# Fitting a nanobody to the strands of YabP

How can a binder satisfy exposed backbone groups, acidic side chains and greasy patches within one small surface? That is the problem posed by this site, a set of strands and adjoining loops on the sporulation protein YabP from Oscillospiraceae. The structures and binding outcomes here are all computed, with no measurements behind them.

Target sequence: MNENNIQTKPHNVIIDNRRKMELTGVRDVSGFDEQTVSLITEMGGLVIKGTGLHITRLSLDTGDVTVEGNVNAMQYTTAGTPSKGIVSKLFR

Starting nanobody: DVQLQASGGGSVQAGGSLRLSCVASQNLSNFPQMGWYRQVPGSQRERVALIVGDVEAYAGSVEGRFTISRDNAKNSIYLQMNNLKPEDSAVYYCRATGDGAYWGQGTQVTVSS

Predicted structure:
Amino acid sequence: MNENNIQTKPHNVIIDNRRKMELTGVRDVSGFDEQTVSLITEMGGLVIKGTGLHITRLSLDTGDVTVEGNVNAMQYTTAGTPSKGIVSKLFR
Amino acid sequence: DVQLQASGGGSVQAGGSLRLSCVASQNLSNFPQMGWYRQVPGSQRERVALIVGDVEAYAGSVEGRFTISRDNAKNSIYLQMNNLKPEDSAVYYCRATGDGAYWGQGTQVTVSS
């Protein structure tokens, strides 16, 4: 009945010798080049930095992504700037 | 701005083939992700096939039957659809993603049993 309403896919990252990253829970690939791979994951935006980076596997059904290359850094990003919601109106 | 024109839809019997084309008004070489989506009335658009760099990815329901391709010289992406089934009937949309998302107008695919 409602399995998709409460189903969150686990987000895991395995980094093998800094040459291969296997990720789950990826919703989209927002950009890439050989130095940067930008992903949207179940746990937020994720930027991977390195050299010679390339995506070698992408599964639409499972959200699995494999990135190969030399991995130097990874950083989760949070969505945007603070919203102009109710809190913003109250403190004006 | 980028404009995408989709074409190649039509009516075929189950087991048949169609090739969809999507021509951009601008150079597609700068878009890291391009793809085809489809929509049945009353449902959300679903991803059918994507090209991300050199990697092709497909929905499981079409894998082995559909092939996405890109020809940057013609500013075009294609979807070759083989062994079509009635459940493939939908409006098909092309999409290109760069600094923003750009959508083509739909092209109708109708597969009769």

Numbering runs sequentially along each chain, not by an antibody scheme. At the start, binder P32 lies against target G31 and F32, while binder Q33 hydrogen-bonds to target D28 and the V29 backbone. In CDR2, binder L50, V52, V55 and A57 cover a largely hydrophobic patch that includes target L58 and L60. Binder framework residues R47 and G60 add hydrogen bonds.

Each mutant is made from, and compared with, the best design so far, called the template.

## 1. Q33N

How should the Q33N mutant rank against the template in binding YabP?

Prediction: About level, so the template stays. At this CDR1 position, asparagine makes the same hydrogen bonds as glutamine, to target D28 and the V29 backbone, so either amide seems able to reach. Elsewhere, binder R47 gains a bond to the target L60 backbone, and binder P32 loses touch with target G31.

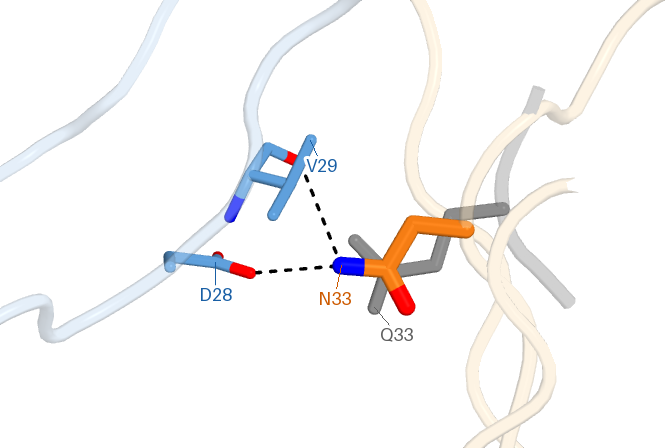
Q33N beside target D28 and V29, with the old side chain gray, the new one orange and target residues blue. Here and below, any dashes link polar atoms that lie close in one sampled model; only those that persist from model to model count as bonds in the text.

## 2. Q33L

Is there any binding penalty from Q33L?

Prediction: Yes, a penalty, and glutamine stays. The mutant cannot be placed reliably on the target. Leucine's side chain cannot hydrogen-bond to target D28 or the V29 backbone, which plausibly accounts for the loss.

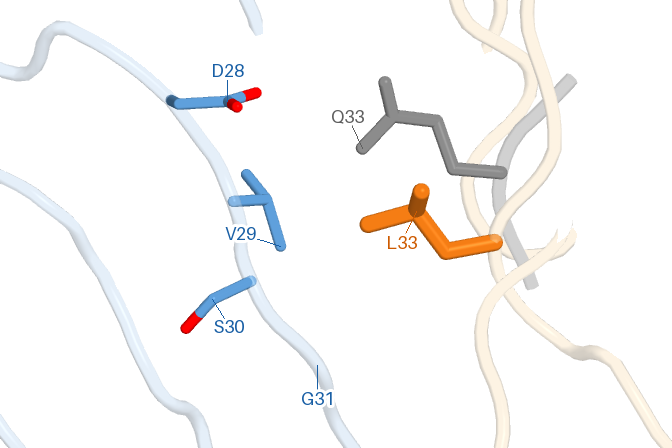
Q33L with target D28, V29, S30 and G31.

## 3. G53Y and R95W

Should I worry about binding with G53Y and R95W?

Prediction: Yes, it is expected to be far worse, and neither is kept. In the template, G53 in CDR2 grazes target F32, and R95 in CDR3 grazes target D28. The mutant's binding geometry is uncertain. Two bulky rings may crowd the interface, and a positive charge near an acid is gone, but these effects cannot be separated.

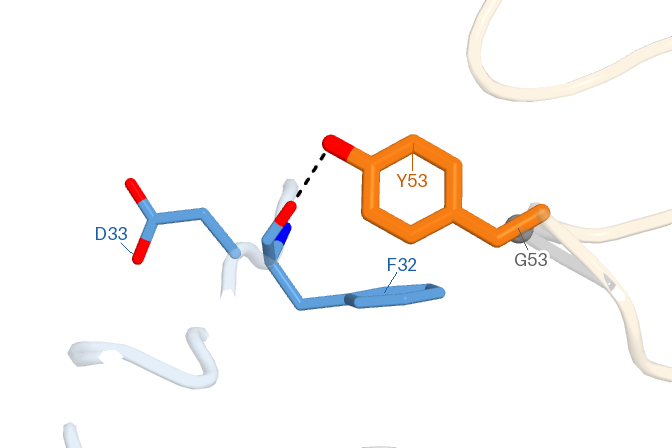
G53Y with target F32 and D33.

## 4. P32L, Q33K and L50F

Where does a mutant with P32L, Q33K and L50F rank?

Prediction: Below the template, which stands. The replacements alter the proline against target G31 and F32, the amide bonded to target D28 and V29, and the leucine on target L60. With no dependable model of the complex, the cause remains open.

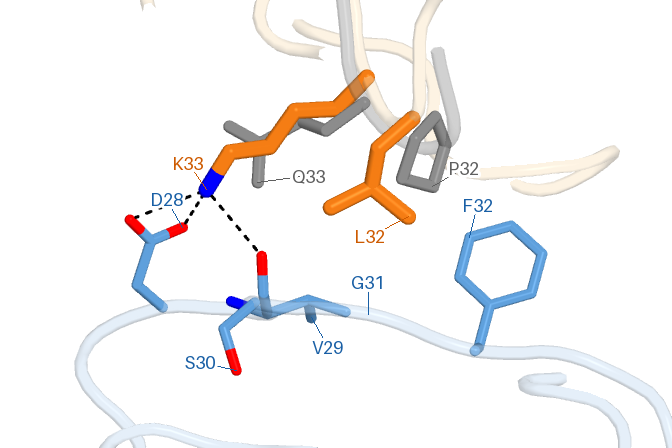
P32L and Q33K with target residues D28 through F32.

## 5. P32F

Does P32F cost any binding?

Prediction: No, it brings a large gain, and this mutant becomes the template. Proline meets only target G31 and F32, whereas phenylalanine extends along target V29, S30, G31 and F32. Glycine has no side chain, so target G31 probably leaves room for a flat ring to lie close to the strand. That appears to outweigh binder V52 losing its contact with target F32.

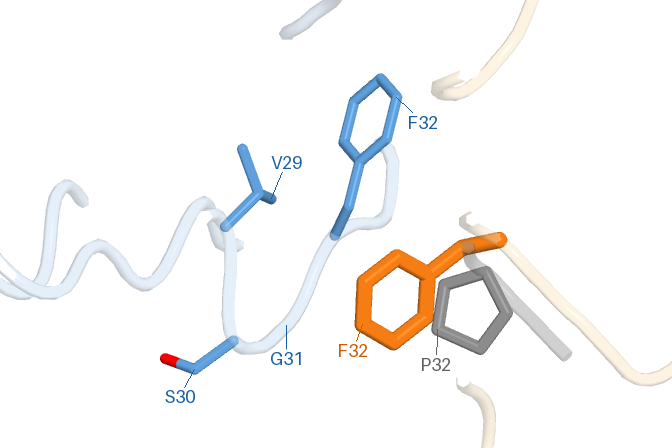
P32F with target V29, S30, G31 and F32.

## 6. F32V

Is F32V in the binder a cause for concern?

Prediction: Yes, binding is expected to weaken, so phenylalanine stays. Valine reaches only target F32 and gives up target V29, S30 and G31. Binder V52 regains its contact with target F32, but this apparently cannot replace the ring's broad coverage.

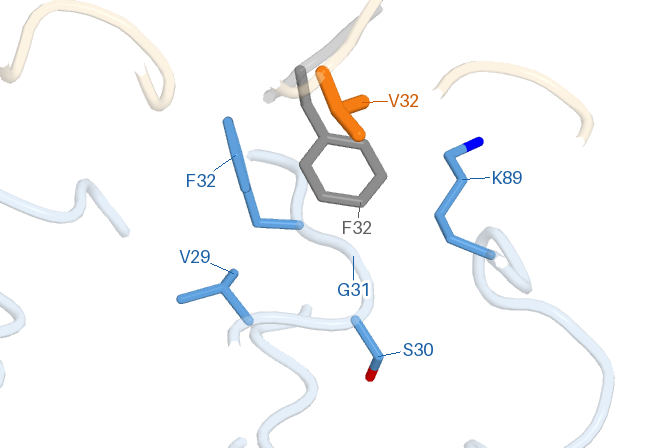
Binder F32V with target V29 through F32 and K89.

## 7. V55S

How does V55S compare with the template?

Prediction: Far below it, and valine remains. In this template, the CDR2 valine rests on target T56 and R57. Serine trades that packing for a hydrogen bond to the target I55 backbone, and binder R47 loses its bond to the target L60 backbone. A hydroxyl already bonds well with water, so the new bond probably repays little of the lost packing.

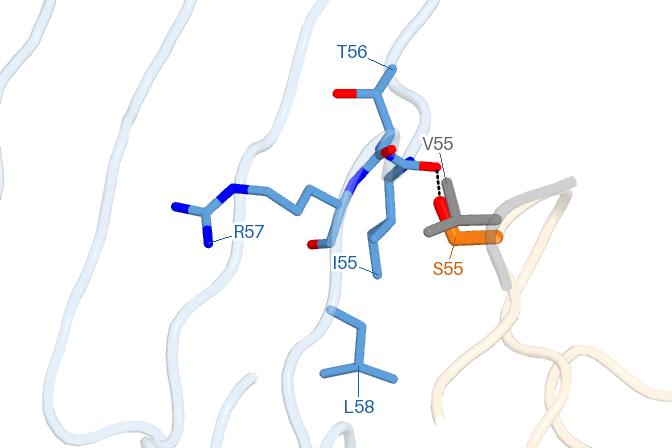
V55S with target I55, T56, R57 and L58.

## 8. G98D

Any binding penalty from G98D?

Prediction: Yes, there is one, so glycine is retained. Neither residue at this CDR3 position makes a lasting contact with the target, so contacts do not explain the result. Aspartate might restrict the loop's shape or add unwelcome charge.

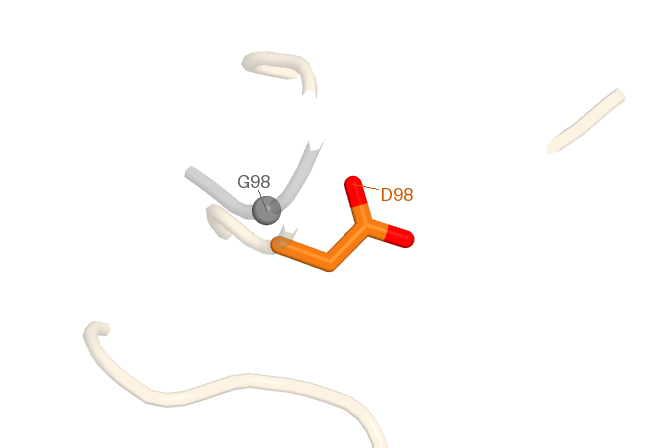
G98D, with no target residue close enough to be drawn.

## 9. V52I

Should I worry that V52I might harm binding?

Prediction: Yes, modelled binding worsens, and valine stays. Both side chains sit in CDR2 against target V29 and L58. The unchanged partners offer no explanation, though the extra carbon may overfill a space that valine already fits.

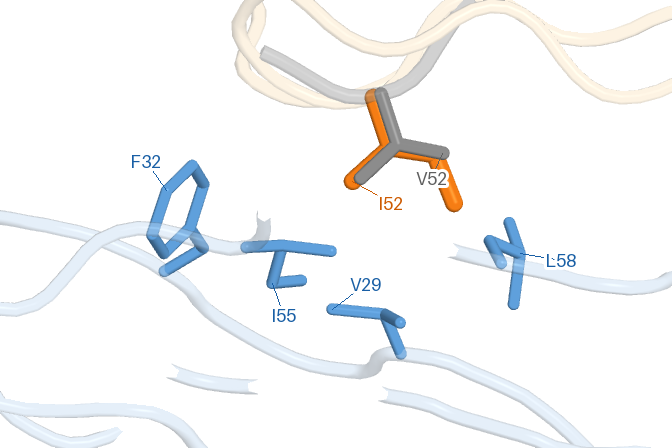
V52I with target V29, F32, I55 and L58.

## 10. L50V, A57I and D99G

Where do L50V, A57I and D99G together place the design?

Prediction: Far below the template, and all are dropped. In the template, L50 touches target L60, A57 touches target L58 and L60, and D99 in CDR3 has no stable partner on the target. No trustworthy arrangement emerges for the mutant. Shrinking one side chain and enlarging another may spoil the fit around target L60, although D99G could also contribute.

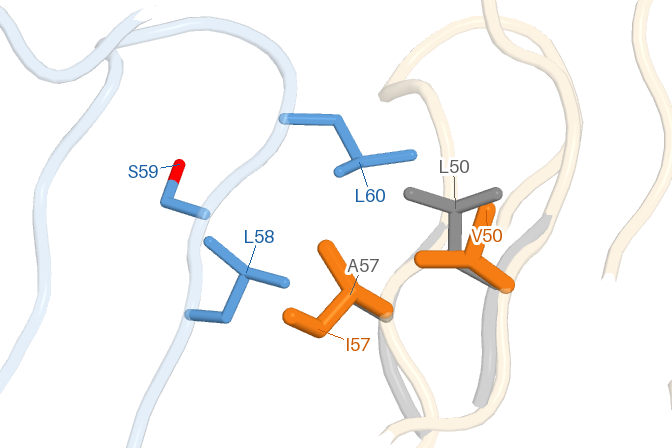
A57I and L50V, laid onto the earlier design's pose, with target L58, S59 and L60.

## 11. G53T, Y58F and T97R

Is there a binding cost to G53T, Y58F and T97R?

Prediction: None; they bring a gain, and all three enter the template. Binder T53 settles against target F32, which glycine only brushes. In CDR3, where threonine has no steady contact, R97 forms a salt bridge with target D28 and leans on target S30, while binder R95 loses its own bridge to that acid. Binder position 58 stays at the fringe, near target L60. Both the added packing and the new charge pairing could help, but neither is tested alone.

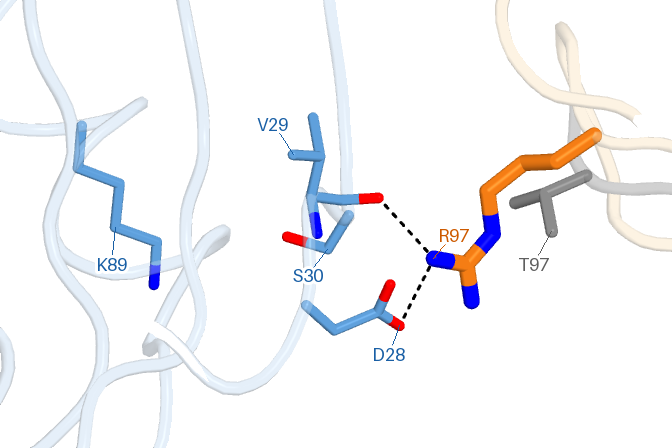
T97R with target D28, V29, S30 and K89.

## 12. L50F

Need I be concerned about L50F by itself?

Prediction: Yes, computed binding falls sharply, so leucine stays. The ring touches target L58 as well as leucine's partner, target L60. Meanwhile, binder R47 loses its bond to the target L60 backbone and pairs with target D28. The larger side chain may displace its neighbours, so added contacts need not mean a better fit.

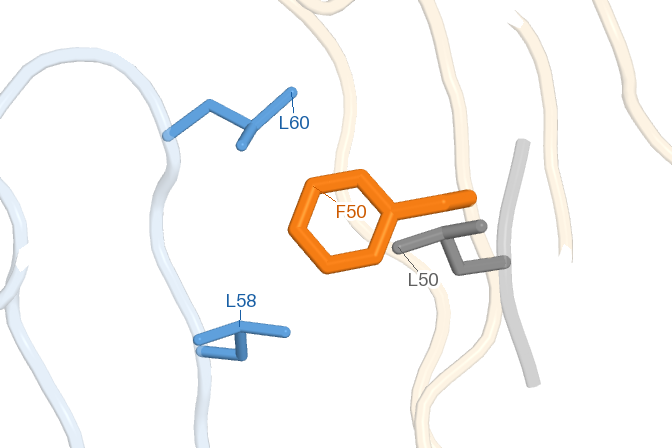
L50F with target L58 and L60.

## 13. Q33R, F58S and A59S

How should a mutant with Q33R, F58S and A59S be ranked?

Prediction: Far below the template, which is unchanged. Binder R33 keeps glutamine's bond to the target V29 backbone and adds a salt bridge to target D28. Binder R47 also pairs with that acid and leaves target L60, while binder R97 loses its bridge. The CDR2 serines, like the residues they replace, only skim target L60 and D61. Arginines may be competing for one carboxylate, though an effect of the serines cannot be excluded.

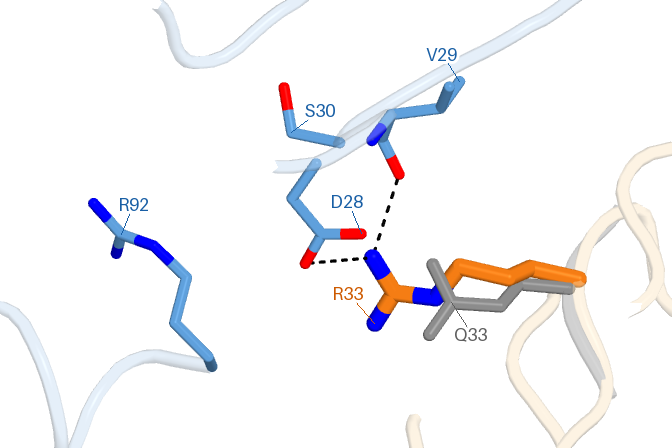
Q33R, with the old binder laid onto the new pose, beside target D28, V29, S30 and R92.

## 14. Q33N and M34L

Do Q33N and M34L carry a binding penalty?

Prediction: No, a bonus, and both join the template. Glutamine here bonds only to the target V29 backbone, whereas asparagine also reaches target D28, and binder R95 recovers its salt bridge to that acid. Neither methionine nor leucine at binder position 34 holds a target contact. Since Q33N alone is about neutral in the starting design, the gain could come from M34L, the changed surroundings, or both.

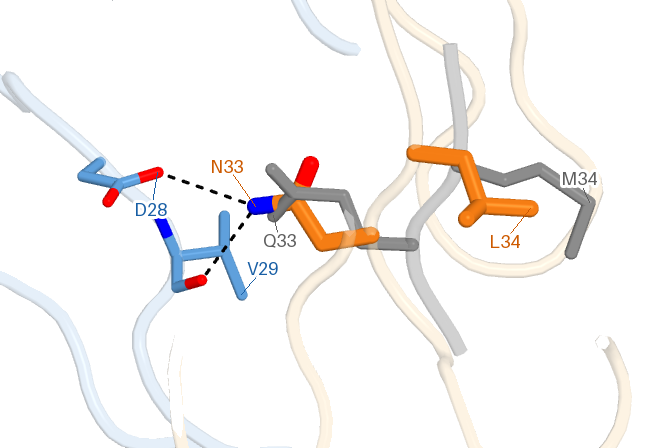
Q33N and M34L with target D28 and V29.

## 15. V55Y

Should V55Y worry me?

Prediction: Yes, binding is expected to be much worse, and valine is kept. Valine now covers target I55, T56 and R57, while tyrosine shifts to target T56, R57 and L58. With serine also faring badly, this spot seems to suit a compact, nonpolar side chain.

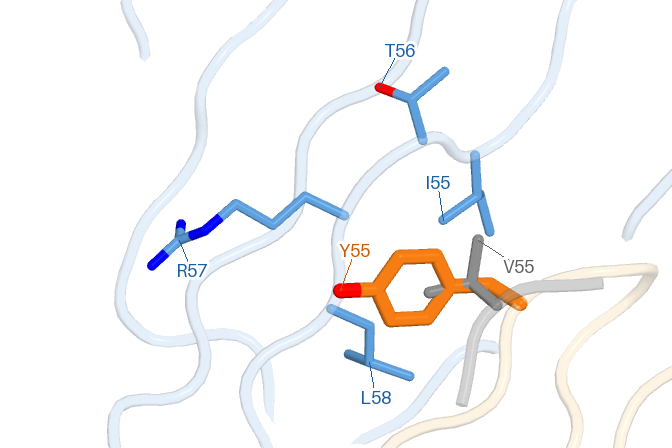
V55Y with target I55, T56, R57 and L58.

## 16. F32V, N33D and F58P

Where does a binder with F32V, N33D and F58P rank?

Prediction: Far below the template, so none is adopted. Its position on the target is unresolved. Valine removes the ring lying along target V29 to F32, a change already unfavorable alone. Aspartate would put a negative charge beside target D28, and proline may distort the binder's backbone at a position that hardly meets target L60. The share of each is unknown.

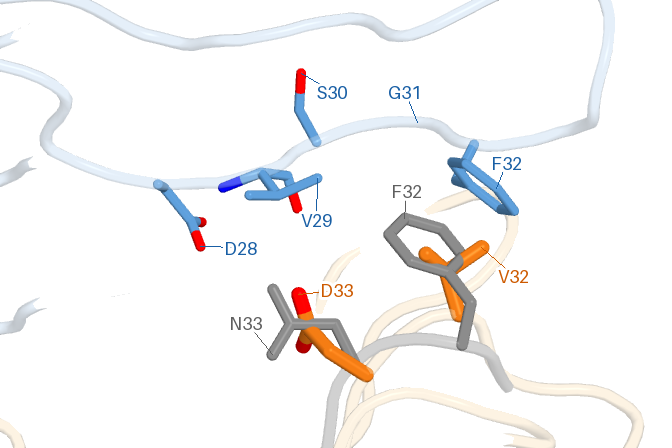
Binder F32V and N33D, laid onto the earlier design's pose, with target D28 through F32.

## Which design comes out best?

Mutant 14 does, carrying P32F, Q33N, M34L, G53T, Y58F and T97R. It is predicted to bind far better than the starting nanobody, and its interface is modelled with confidence.

Final sequence: DVQLQASGGGSVQAGGSLRLSCVASQNLSNFFNLGWYRQVPGSQRERVALIVTDVEAFAGSVEGRFTISRDNAKNSIYLQMNNLKPEDSAVYYCRARGDGAYWGQGTQVTVSS

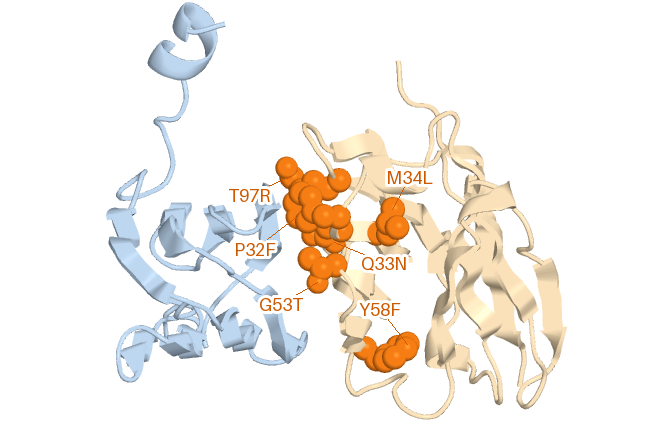
The whole final complex, with the target pale blue, the binder pale orange and side chains that differ from the start as orange spheres.

## What does this target want from a binder?

Along target D28 to F32, the predictions favor an aromatic ring at binder position 32, the clearest single gain, and a neutral amide at 33 to bond with target D28 and the V29 backbone. The best design also pairs binder R95 and R97 with target D28 and sets binder T53 against target F32, though their separate contributions are untested.

Across target I55 to L60, the predictions favor modest aliphatic side chains: binder L50, V52, V55 and A57. Beside them, binder R47 bonds to the target backbone at R27 and L60, and the backbone of binder G60 bonds to target D61.

In the binder, the predictions argue against extra bulk at 50 or 52, serine or tyrosine at 55, valine in place of the ring at 32, leucine at 33 and aspartate at 98. Charged residues at 33 also look unpromising, although they appear only alongside other replacements.